Designing a minibinder for a Streptomyces carboxymuconolactone decarboxylase family protein

The target is a carboxymuconolactone decarboxylase family protein from Streptomyces, and the binder is a helical minibinder of 77 residues. All structures and binding effects described here are computed, and none has been measured.

Target sequence: MSGNLSARTAAAVALLKESPETLDGFLKLSAIFESTTLDPHSRETVILTVAERSQCHLCVDMHEGKMAALGPAPDPERLAAVRAFTLRVLAASGAVSDEDLADFAKAGYTRRNALEVVLGVGTYTLSTFANRLTRAA

Starting binder sequence: QSYDELERQVLEALREFGASEETLRAARRFLDYVRENLPAEGFRANSPEGRRVFRRAFATVGELDYKASFLILIMLN

Structure prediction before any mutation:
């Protein structure tokens, strides 16, 4: 391949370089998300839920790997709750029901955590959309 | 096929995006892991076997930061 990268890969890199603000924005948002009060297993669960919905296979592989590196979750039922809440946020474009909020709270998550899920959804929608856009041939 | 060439390309691109030397070393460890665990014939990130190897590589090289991980995804998809 010319330039030691495939033409598609070279085009993706070139497109990403057109907006350094997009990469910078993602990096800042991901650092903020990592500093939230959500525990690491919950954070990876939010990210995986977004990545799976976007059908970004390598994003899923990456975050499944990061989840595995965290070790076993101490409370898998709690992670099921944050996955369900994240799916509701995505399906309703944030307009979740009072019942959705109550179910999330029953699993031990706070109102602050609900906003932090929104932060994670936005951050990783940005990254998965950018990934798919830059891979477009 | 020429995995050494792909590795050089990825590391060069990471450097162009301003990756630190620490990040480049982690990225190299990640890419070396993938090379050691894929079939000799080629790099197929989206095959079932490739996806399993990538998942394990991300689990094994846990110090690969989110910046390098994001850029690697773009370059290897």
């Amino acid at each position: 391949m010319s330039g030691n990268l495939s033409a598609r890969t070279a085009a993706a890199v070139a497109l990403l370089k057109e907006s350094p603000e997009t990469l910078d924005g993602f990096l800042k948002l991901s650092a903020i998300f990592e500093s939230t009060t959500l525990d690491p297993h919950s954070r990876e669960t939010v990210i995986l839920t977004v990545a799976e919905r976007s059908q970004c296979h390598l994003c899923v592989d990456m975050h499944e790997g990061k989840m595995a590196a965290l070790g076993p979750a101490p409370d898998p039922e709690r992670l099921a709750a944050v996955r369900a809440f994240t799916l509701r946020v995505l399906a309703a474009s944030g307009a979740v029901s009072d019942e959705d909020l109550a179910d999330f709270a029953k699993a031990g998550y706070t109102r602050r955590n609900a906003l932090e899920v929104v932060l994670g959804v936005g951050t990783y929608t940005l990254s998965t959309f950018a990934n798919r856009l830059t891979r477009a041939a | 096929q020429s995995y050494d060439e792909l590795e050089r390309q990825v590391l060069e691109a990471l450097r162009e995006f301003g990756a630190s030397e620490e990040t480049l070393r982690a990225a190299r460890r990640f890419l070396d892991y993938v090379r050691e665990n894929l079939p000799a014939e080629g790099f197929r990130a989206n095959s079932p076997e490739g996806r399993r190897v990538f998942r394990r590589a991300f689990a094994t090289v846990g110090e690969l930061d989110y910046k390098a991980s994001f850029l690697i995804l773009i370059m290897l998809n």

The starting design meets the target through helices 1, 3 and 4. On helix 1, F17 rests against target V13, L16, K17 and L23, while E16 forms a salt bridge with target K17. Helix 3 pairs R51 and R55 with an acidic patch, target D61 and E64, and lays F54 and F58 against target L58 and M62. Helix 4 presents a largely nonpolar face that includes F70, L73, I74 and M75. At the end of the chain, N77 hydrogen-bonds to target N131.

Every substitution is made in the binder. Each variant is built from and compared with the reference, meaning the best design so far, which is initially the starting design.

1. Problem: Determine whether predicted binding rises after R44K. Solution: No, it stays about flat. Position 44 lies in a loop, where neither arginine nor lysine makes a lasting contact with the target. The substitution keeps the positive charge and has no interaction to disturb, which probably explains the indifference. The reference keeps R44.

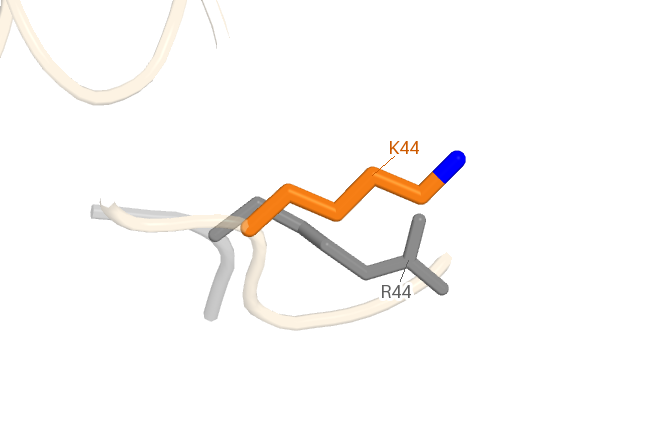
R44K in close-up, with no target residue near enough to draw; the close-ups show the old side chain in gray, the new one in orange and target residues in blue. Here and below, any dashes link polar atoms that lie close in one sampled model; some don't hold up in repeat predictions, and the text doesn't count them.

2. Problem: If you tried F17M, what outcome for binding would you anticipate? Solution: A predicted decline. F17 on helix 1 sits among target V13, L16, K17 and L23, a mostly nonpolar cluster. With methionine, the binder can no longer be placed reliably on the target, so the new contacts are unknown. Methionine is also hydrophobic, but its flexible chain may be a poor replacement for a broad, rigid ring. F17 stays.

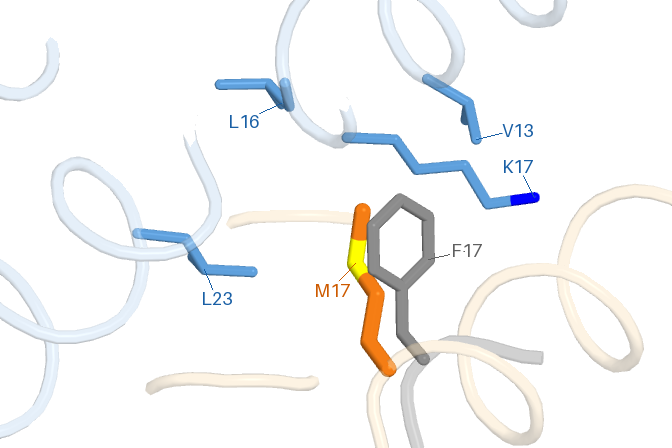
F17M beside target V13, L16, K17 and L23.

3. Problem: If the R51Y/F70L variant were made, would it lose grip on the target? Solution: Yes, its grip is predicted to loosen. In the reference, R51 on helix 3 lies against target H57 and forms a salt bridge with target D61, while F70 on helix 4 touches target L23, F26 and S127. The variant has no dependable modelled position. It gives up a charge and an aromatic ring in separate places, and this result alone cannot divide the blame. Neither substitution is kept.

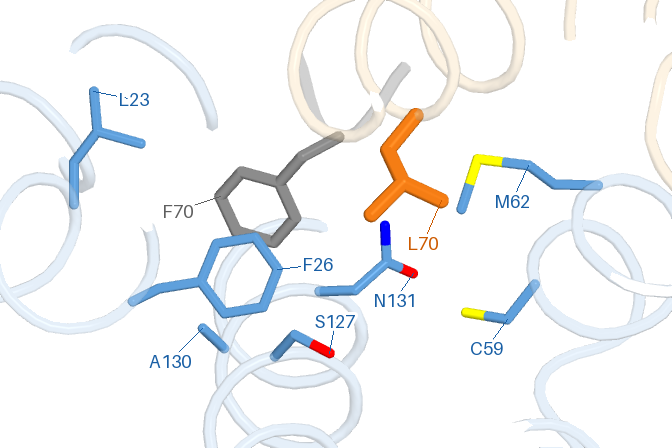
F70L, with the variant laid onto the earlier design's pose, near target L23, F26, M62 and S127.

4. Problem: After R51Y alone, does the binder bind the target more or less avidly? Solution: Less avidly, according to the prediction. Its placement again becomes uncertain, even with F70 intact. Tyrosine could in principle lean on target H57 or donate a hydrogen bond, but it has no positive charge to offer target D61. Losing that salt bridge is a likely cause, and R51 remains.

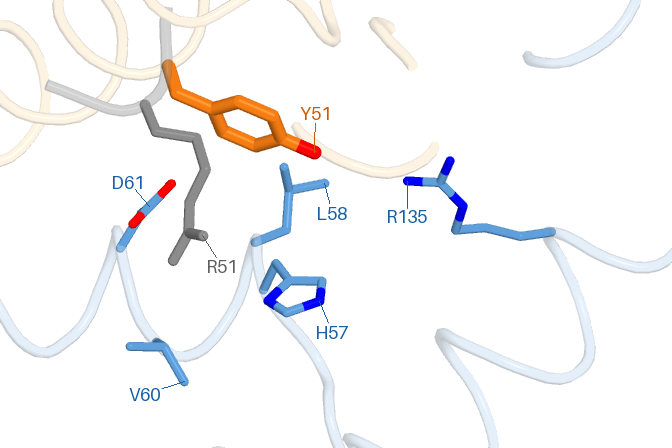
R51Y near target H57, L58, V60 and D61.

5. Problem: Determine whether predicted binding rises after F70L alone. Solution: No, it falls, so each half of the earlier pair is unfavorable by itself. The model yields no trustworthy arrangement for this complex. Leucine preserves the nonpolar character of F70 but is smaller and lacks a flat face, so it probably fills the space between target L23, F26 and S127 less well. The reference is unchanged.

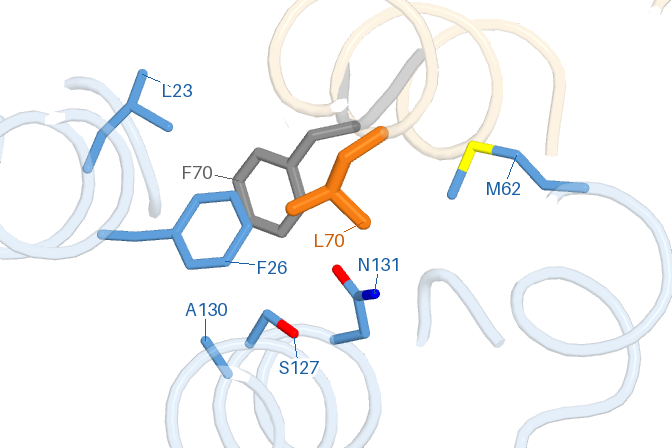
F70L near target L23, F26, S127 and N131.

6. Problem: What outcome for binding would you anticipate from R51L/M75S? Solution: A decline is predicted. Leucine cannot reproduce the salt bridge from R51 to target D61. On helix 4, M75 lies against target T9 and V13 and has a backbone hydrogen bond to that threonine; serine offers much less nonpolar surface. The variant's position is unresolved, and because neither substitution is tested alone, their separate effects are unknown. Both are dropped.

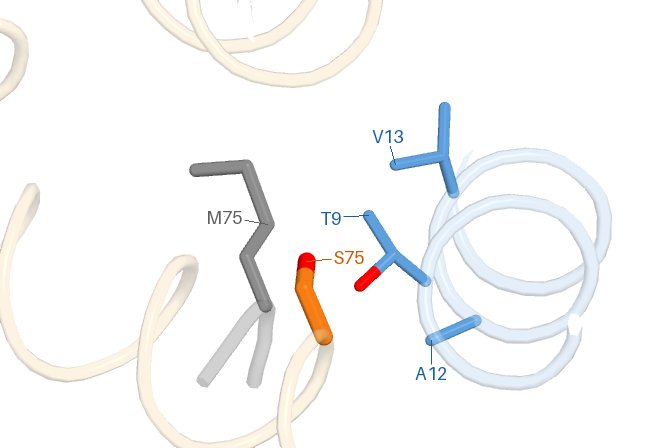
M75S beside target T9, A12 and V13.

7. Problem: If the T60V/N77Q variant were made, would it lose grip on the target? Solution: No, its predicted grip stays about the same. Position 60 on helix 3 has no persistent target contact as threonine or valine. At the chain's end, glutamine retains the asparagine's contact with target L58 and hydrogen bond to target N131, and also reaches target R135. Binder Y66 trades target E34 for target F26, H63 and Y124. These added contacts bring no clear benefit, and the pair is not adopted.

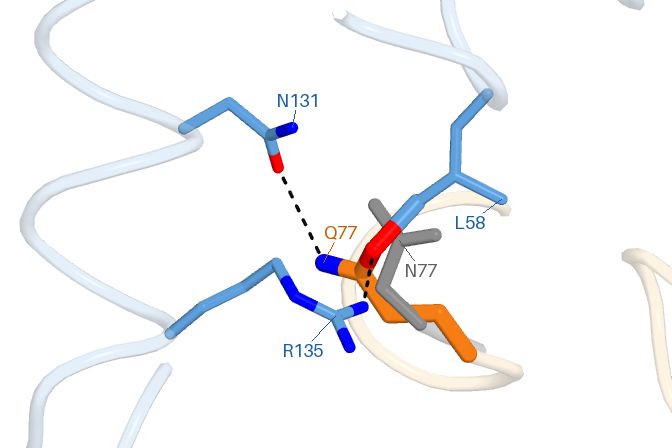
N77Q with target L58, N131 and R135.

8. Problem: After R51M, does the binder bind more or less avidly? Solution: Less avidly, the modelling suggests, and no well-defined complex emerges. Methionine resembles the long, flexible stem of arginine without its charged tip. Taken with the tyrosine and leucine variants, this suggests that bulk against target H57 is insufficient and that the charge pairing with target D61 matters. R51 is retained.

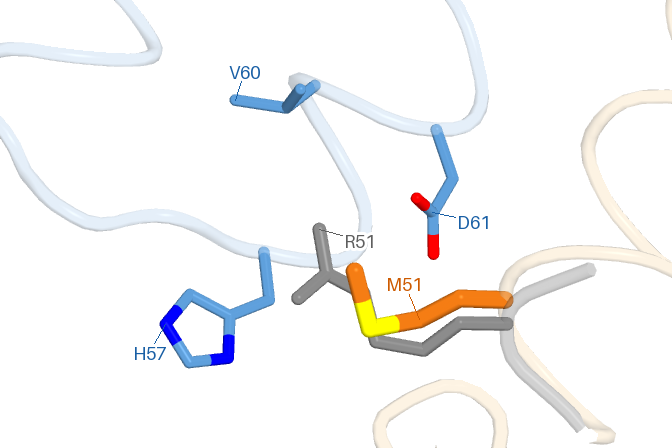
R51M, with the variant laid onto the earlier design's pose, near target H57, V60 and D61.

9. Problem: Determine whether predicted binding rises after E5A. Solution: No, it stays essentially flat. Position 5 on helix 1 makes no steady contact with the target before or after. Binder Q9 now touches target T9, without evident benefit. The negative charge here appears dispensable, but removing it earns nothing, so E5 stays.

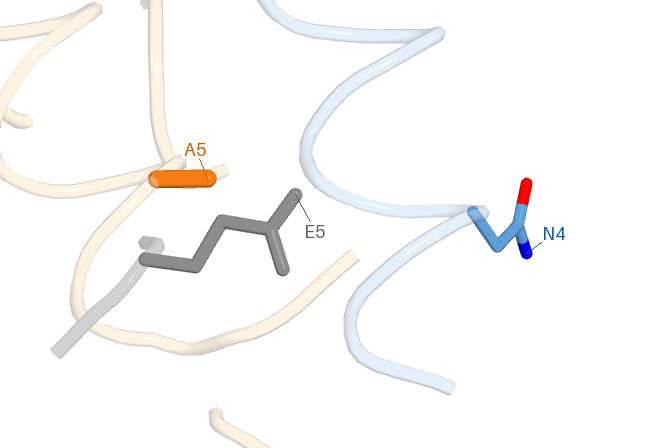
E5A near target N4.

10. Problem: If you tried F70A, what outcome for binding would you anticipate? Solution: A predicted decline. Alanine removes the whole ring that meets target L23, F26 and S127, and the binder's placement becomes unreliable. Both smaller side chains tried here fare worse, which supports the inference that this part of the target needs a large, probably aromatic partner. F70 is kept.

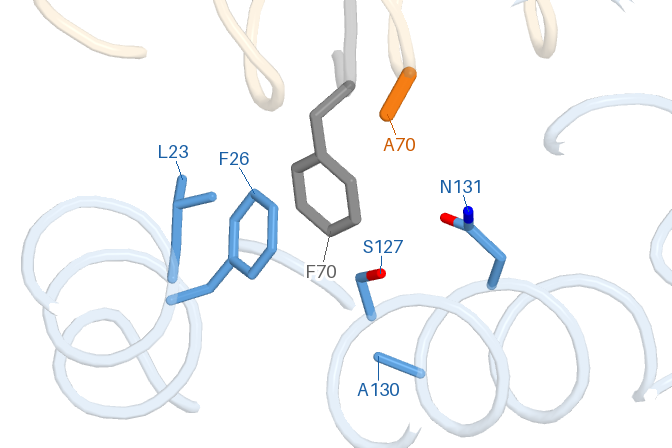
F70A near target L23, F26 and S127.

11. Problem: Would the I74A variant lose grip on the target? Solution: No, its grip is predicted to stay much the same. I74 on helix 4 contacts target L16 and N131, whereas alanine only grazes these and target A12 and T134. Binder F70 picks up target L16, perhaps compensating, while binder F17 loses target V13. A hydrophobic residue can evidently sit in the interface without being essential to it. With no gain, the reference keeps I74.

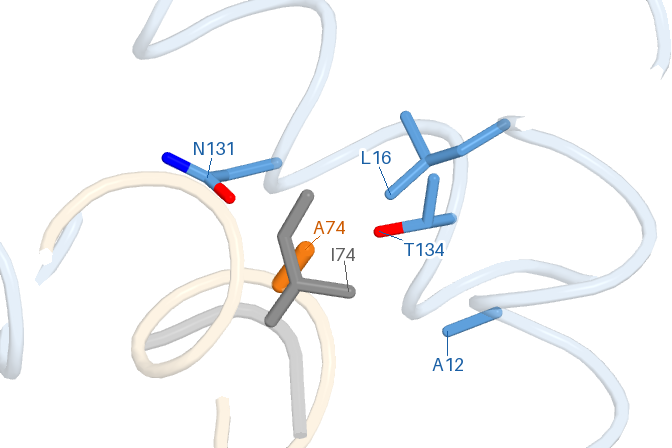
I74A among target A12, L16, N131 and T134.

12. Problem: After G62A/N77Q, does the binder bind more or less avidly? Solution: More avidly, by prediction. In the loop after helix 3, G62 has no lasting target contact, and alanine just brushes target A69. Q77 keeps the links to target L58 and N131 and adds contact and a backbone hydrogen bond with target R135. Elsewhere, binder Q9 engages target S6 and T9 and binder Y66 moves from target E34 to F26, while binder F54 and S69 lose target L58 and M62, respectively. N77Q brought no gain alongside T60V, so A62 may help by stiffening the loop, but neither substitution is isolated. This variant becomes the reference.

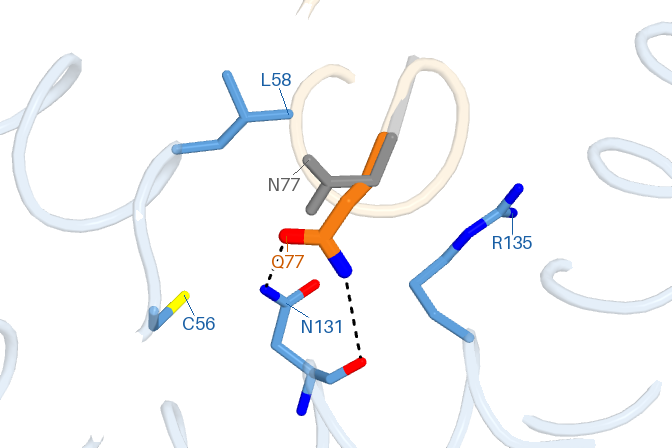
N77Q with target C56, L58, N131 and R135.

13. Problem: Determine whether predicted binding rises after E16N/Q77F. Solution: No, it falls sharply. Neutral asparagine cannot sustain the helix 1 salt bridge from E16 to target K17, and phenylalanine lacks the amide with which Q77 can hydrogen-bond to target N131. The model finds no convincing way to seat this variant. Either loss could be responsible, or both, and the reference retains E16 and Q77.

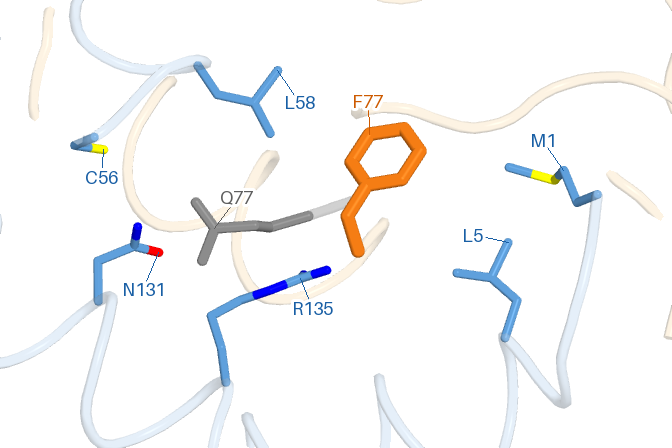
Q77F near target L58, N131 and R135.

14. Problem: If you tried M75V, what outcome for binding would you anticipate? Solution: A predicted improvement. Valine only skims target L5 and T9, giving up methionine's contact with target V13 and the backbone hydrogen bond to target T9. Binder Q9 now hydrogen-bonds to target T9, binder Y66 hydrogen-bonds to target Y124, and binder F70 reaches target L16. In exchange, Y66 loses target M62 and H63, and binder R55 loses its salt bridge to target D61. This mixed set does not fully explain the gain, though a compact side chain may let helix 4 settle better. V75 is carried forward.

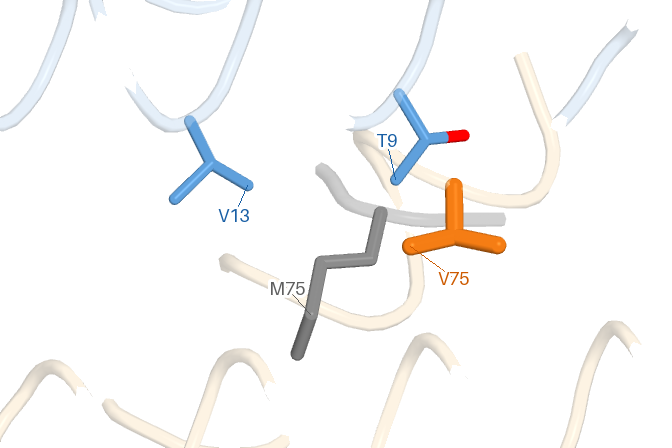
M75V beside target T9 and V13.

15. Problem: If the V75F variant were made, would it lose grip on the target? Solution: Yes, its predicted grip loosens greatly. Phenylalanine restores the contacts with target T9 and V13 and the backbone hydrogen bond. Binder L6 also gains target L5, and binder A45 and F54 gain target L58. However, the Q9, Y66 and F70 interactions that arrived with valine all disappear. The ranking of valine over both methionine and phenylalanine suggests that bulk here holds the binder in a less favorable position. V75 stays.

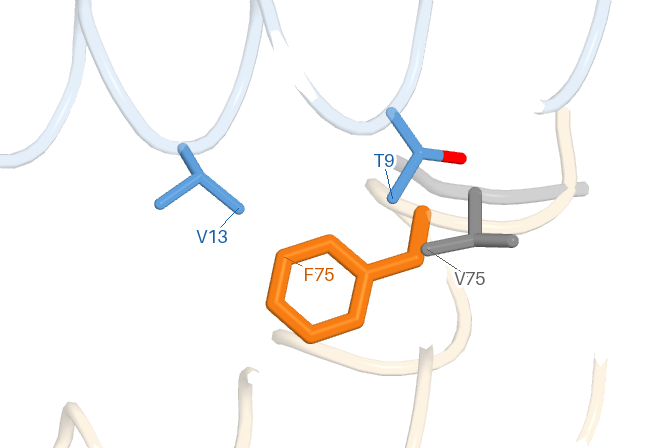
V75F beside target T9 and V13.

16. Problem: After G50A, does the binder bind more or less avidly? Solution: More avidly, the prediction indicates. Position 50 on helix 3 has no steady target contact in either form. Yet binder F54 regains target L58, binder R55 recovers its salt bridge with target D61, and binder F70 adds target N131. Alanine favors a helix more than glycine does, so it plausibly steadies the stretch that presents R51, F54 and R55. A50 joins the reference.

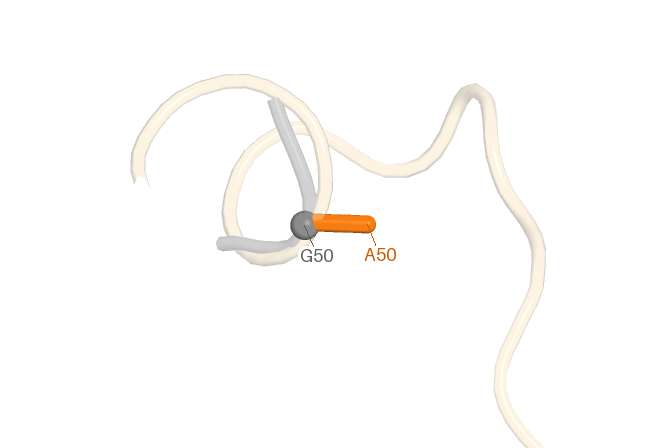
G50A, with no target residue close enough to draw.

17. Problem: Determine whether predicted binding rises after A26L. Solution: No, it falls. Position 26 on helix 2 stays clear of the target with either side chain, but binder Q77 loses its backbone hydrogen bond to target R135. The larger leucine might disturb how the binder's own helices fit together, although the contacts do not establish a cause. A26 is retained.

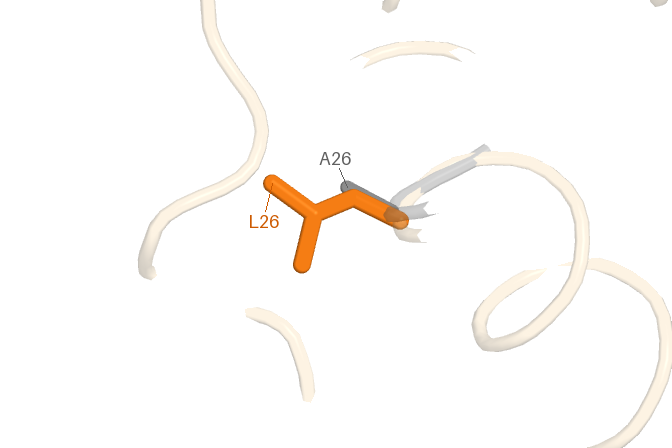
A26L, with no target residue close enough to draw.

18. Problem: What outcome for binding would you anticipate from F17M/I74W? Solution: A steep predicted decline. The variant removes the F17 ring from target V13, L16, K17 and L23, and puts tryptophan where I74 now only lightly touches target A12, N131 and T134. No reliable placement results. F17M was already unfavorable in the starting design. Tryptophan may add crowding, but it is never tested alone, and both substitutions are discarded.

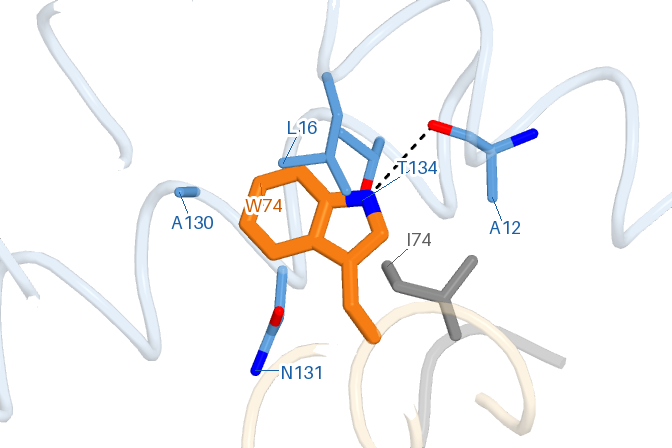
I74W near target A12, L16, N131 and T134.

19. Problem: If the A59R/Q77M variant were made, would it lose grip on the target? Solution: Yes, its grip is predicted to loosen greatly. A59 on helix 3 faces target G65, and arginine extends to target A68 and A69, none of which offers an opposite charge. M77 touches target C56, L58, N131 and R135 and has a backbone hydrogen bond to target R8, but the hydrogen bonds to target N131 and R135 are gone. Either an awkwardly placed arginine or the missing amide could account for the decline. Neither substitution is kept.

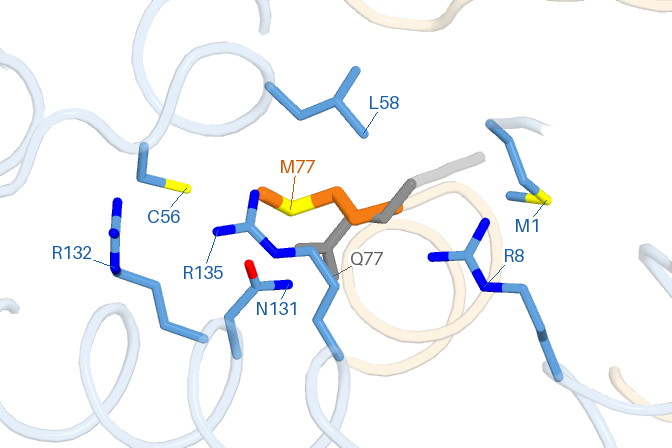
Q77M near target R8, C56, L58, N131 and R135.

The best design overall is variant 16, which carries G50A/G62A/M75V/N77Q. It is predicted to bind far better than the starting design, and its interface is modelled with confidence.

Final binder sequence: QSYDELERQVLEALREFGASEETLRAARRFLDYVRENLPAEGFRANSPEARRVFRRAFATVAELDYKASFLILIVLQ

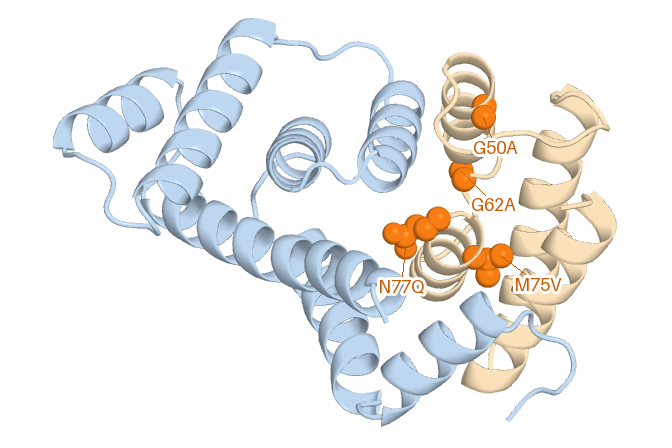
The whole final complex, with the target in pale blue, the binder in pale orange and the side chains that differ from the start as orange spheres.

For this target, the predictions favor a binder with aromatic rings at positions 17 and 70, covering the nonpolar surface around target L16, L23 and F26, and arginine at 51, paired with target D61. These positions have the clearest support, since every single substitution at them lowers predicted binding. Binder R55 against target D61 and E64, F54, F58 and L73 along target L58, C59 and M62, and Y66 against target Y124 also contribute modelled contacts, though none is tested by substitution.

The predictions also favor compact valine at 75 and alanine in place of glycine at 50. Alanine at 62 and glutamine at 77 are favored as a pair. With less certainty, because the evidence comes from double substitutions, they favor keeping an acid at 16 for target K17, a small residue at 59 opposite target G65, and a hydrogen-bonding amide at 77 for target N131. Positions 5, 44 and 74 tolerate the single substitutions tried. The changes to avoid are shrinking or replacing the key rings, neutralizing R51, and adding bulk at 75 or 26, even when a larger side chain seems to offer more contact.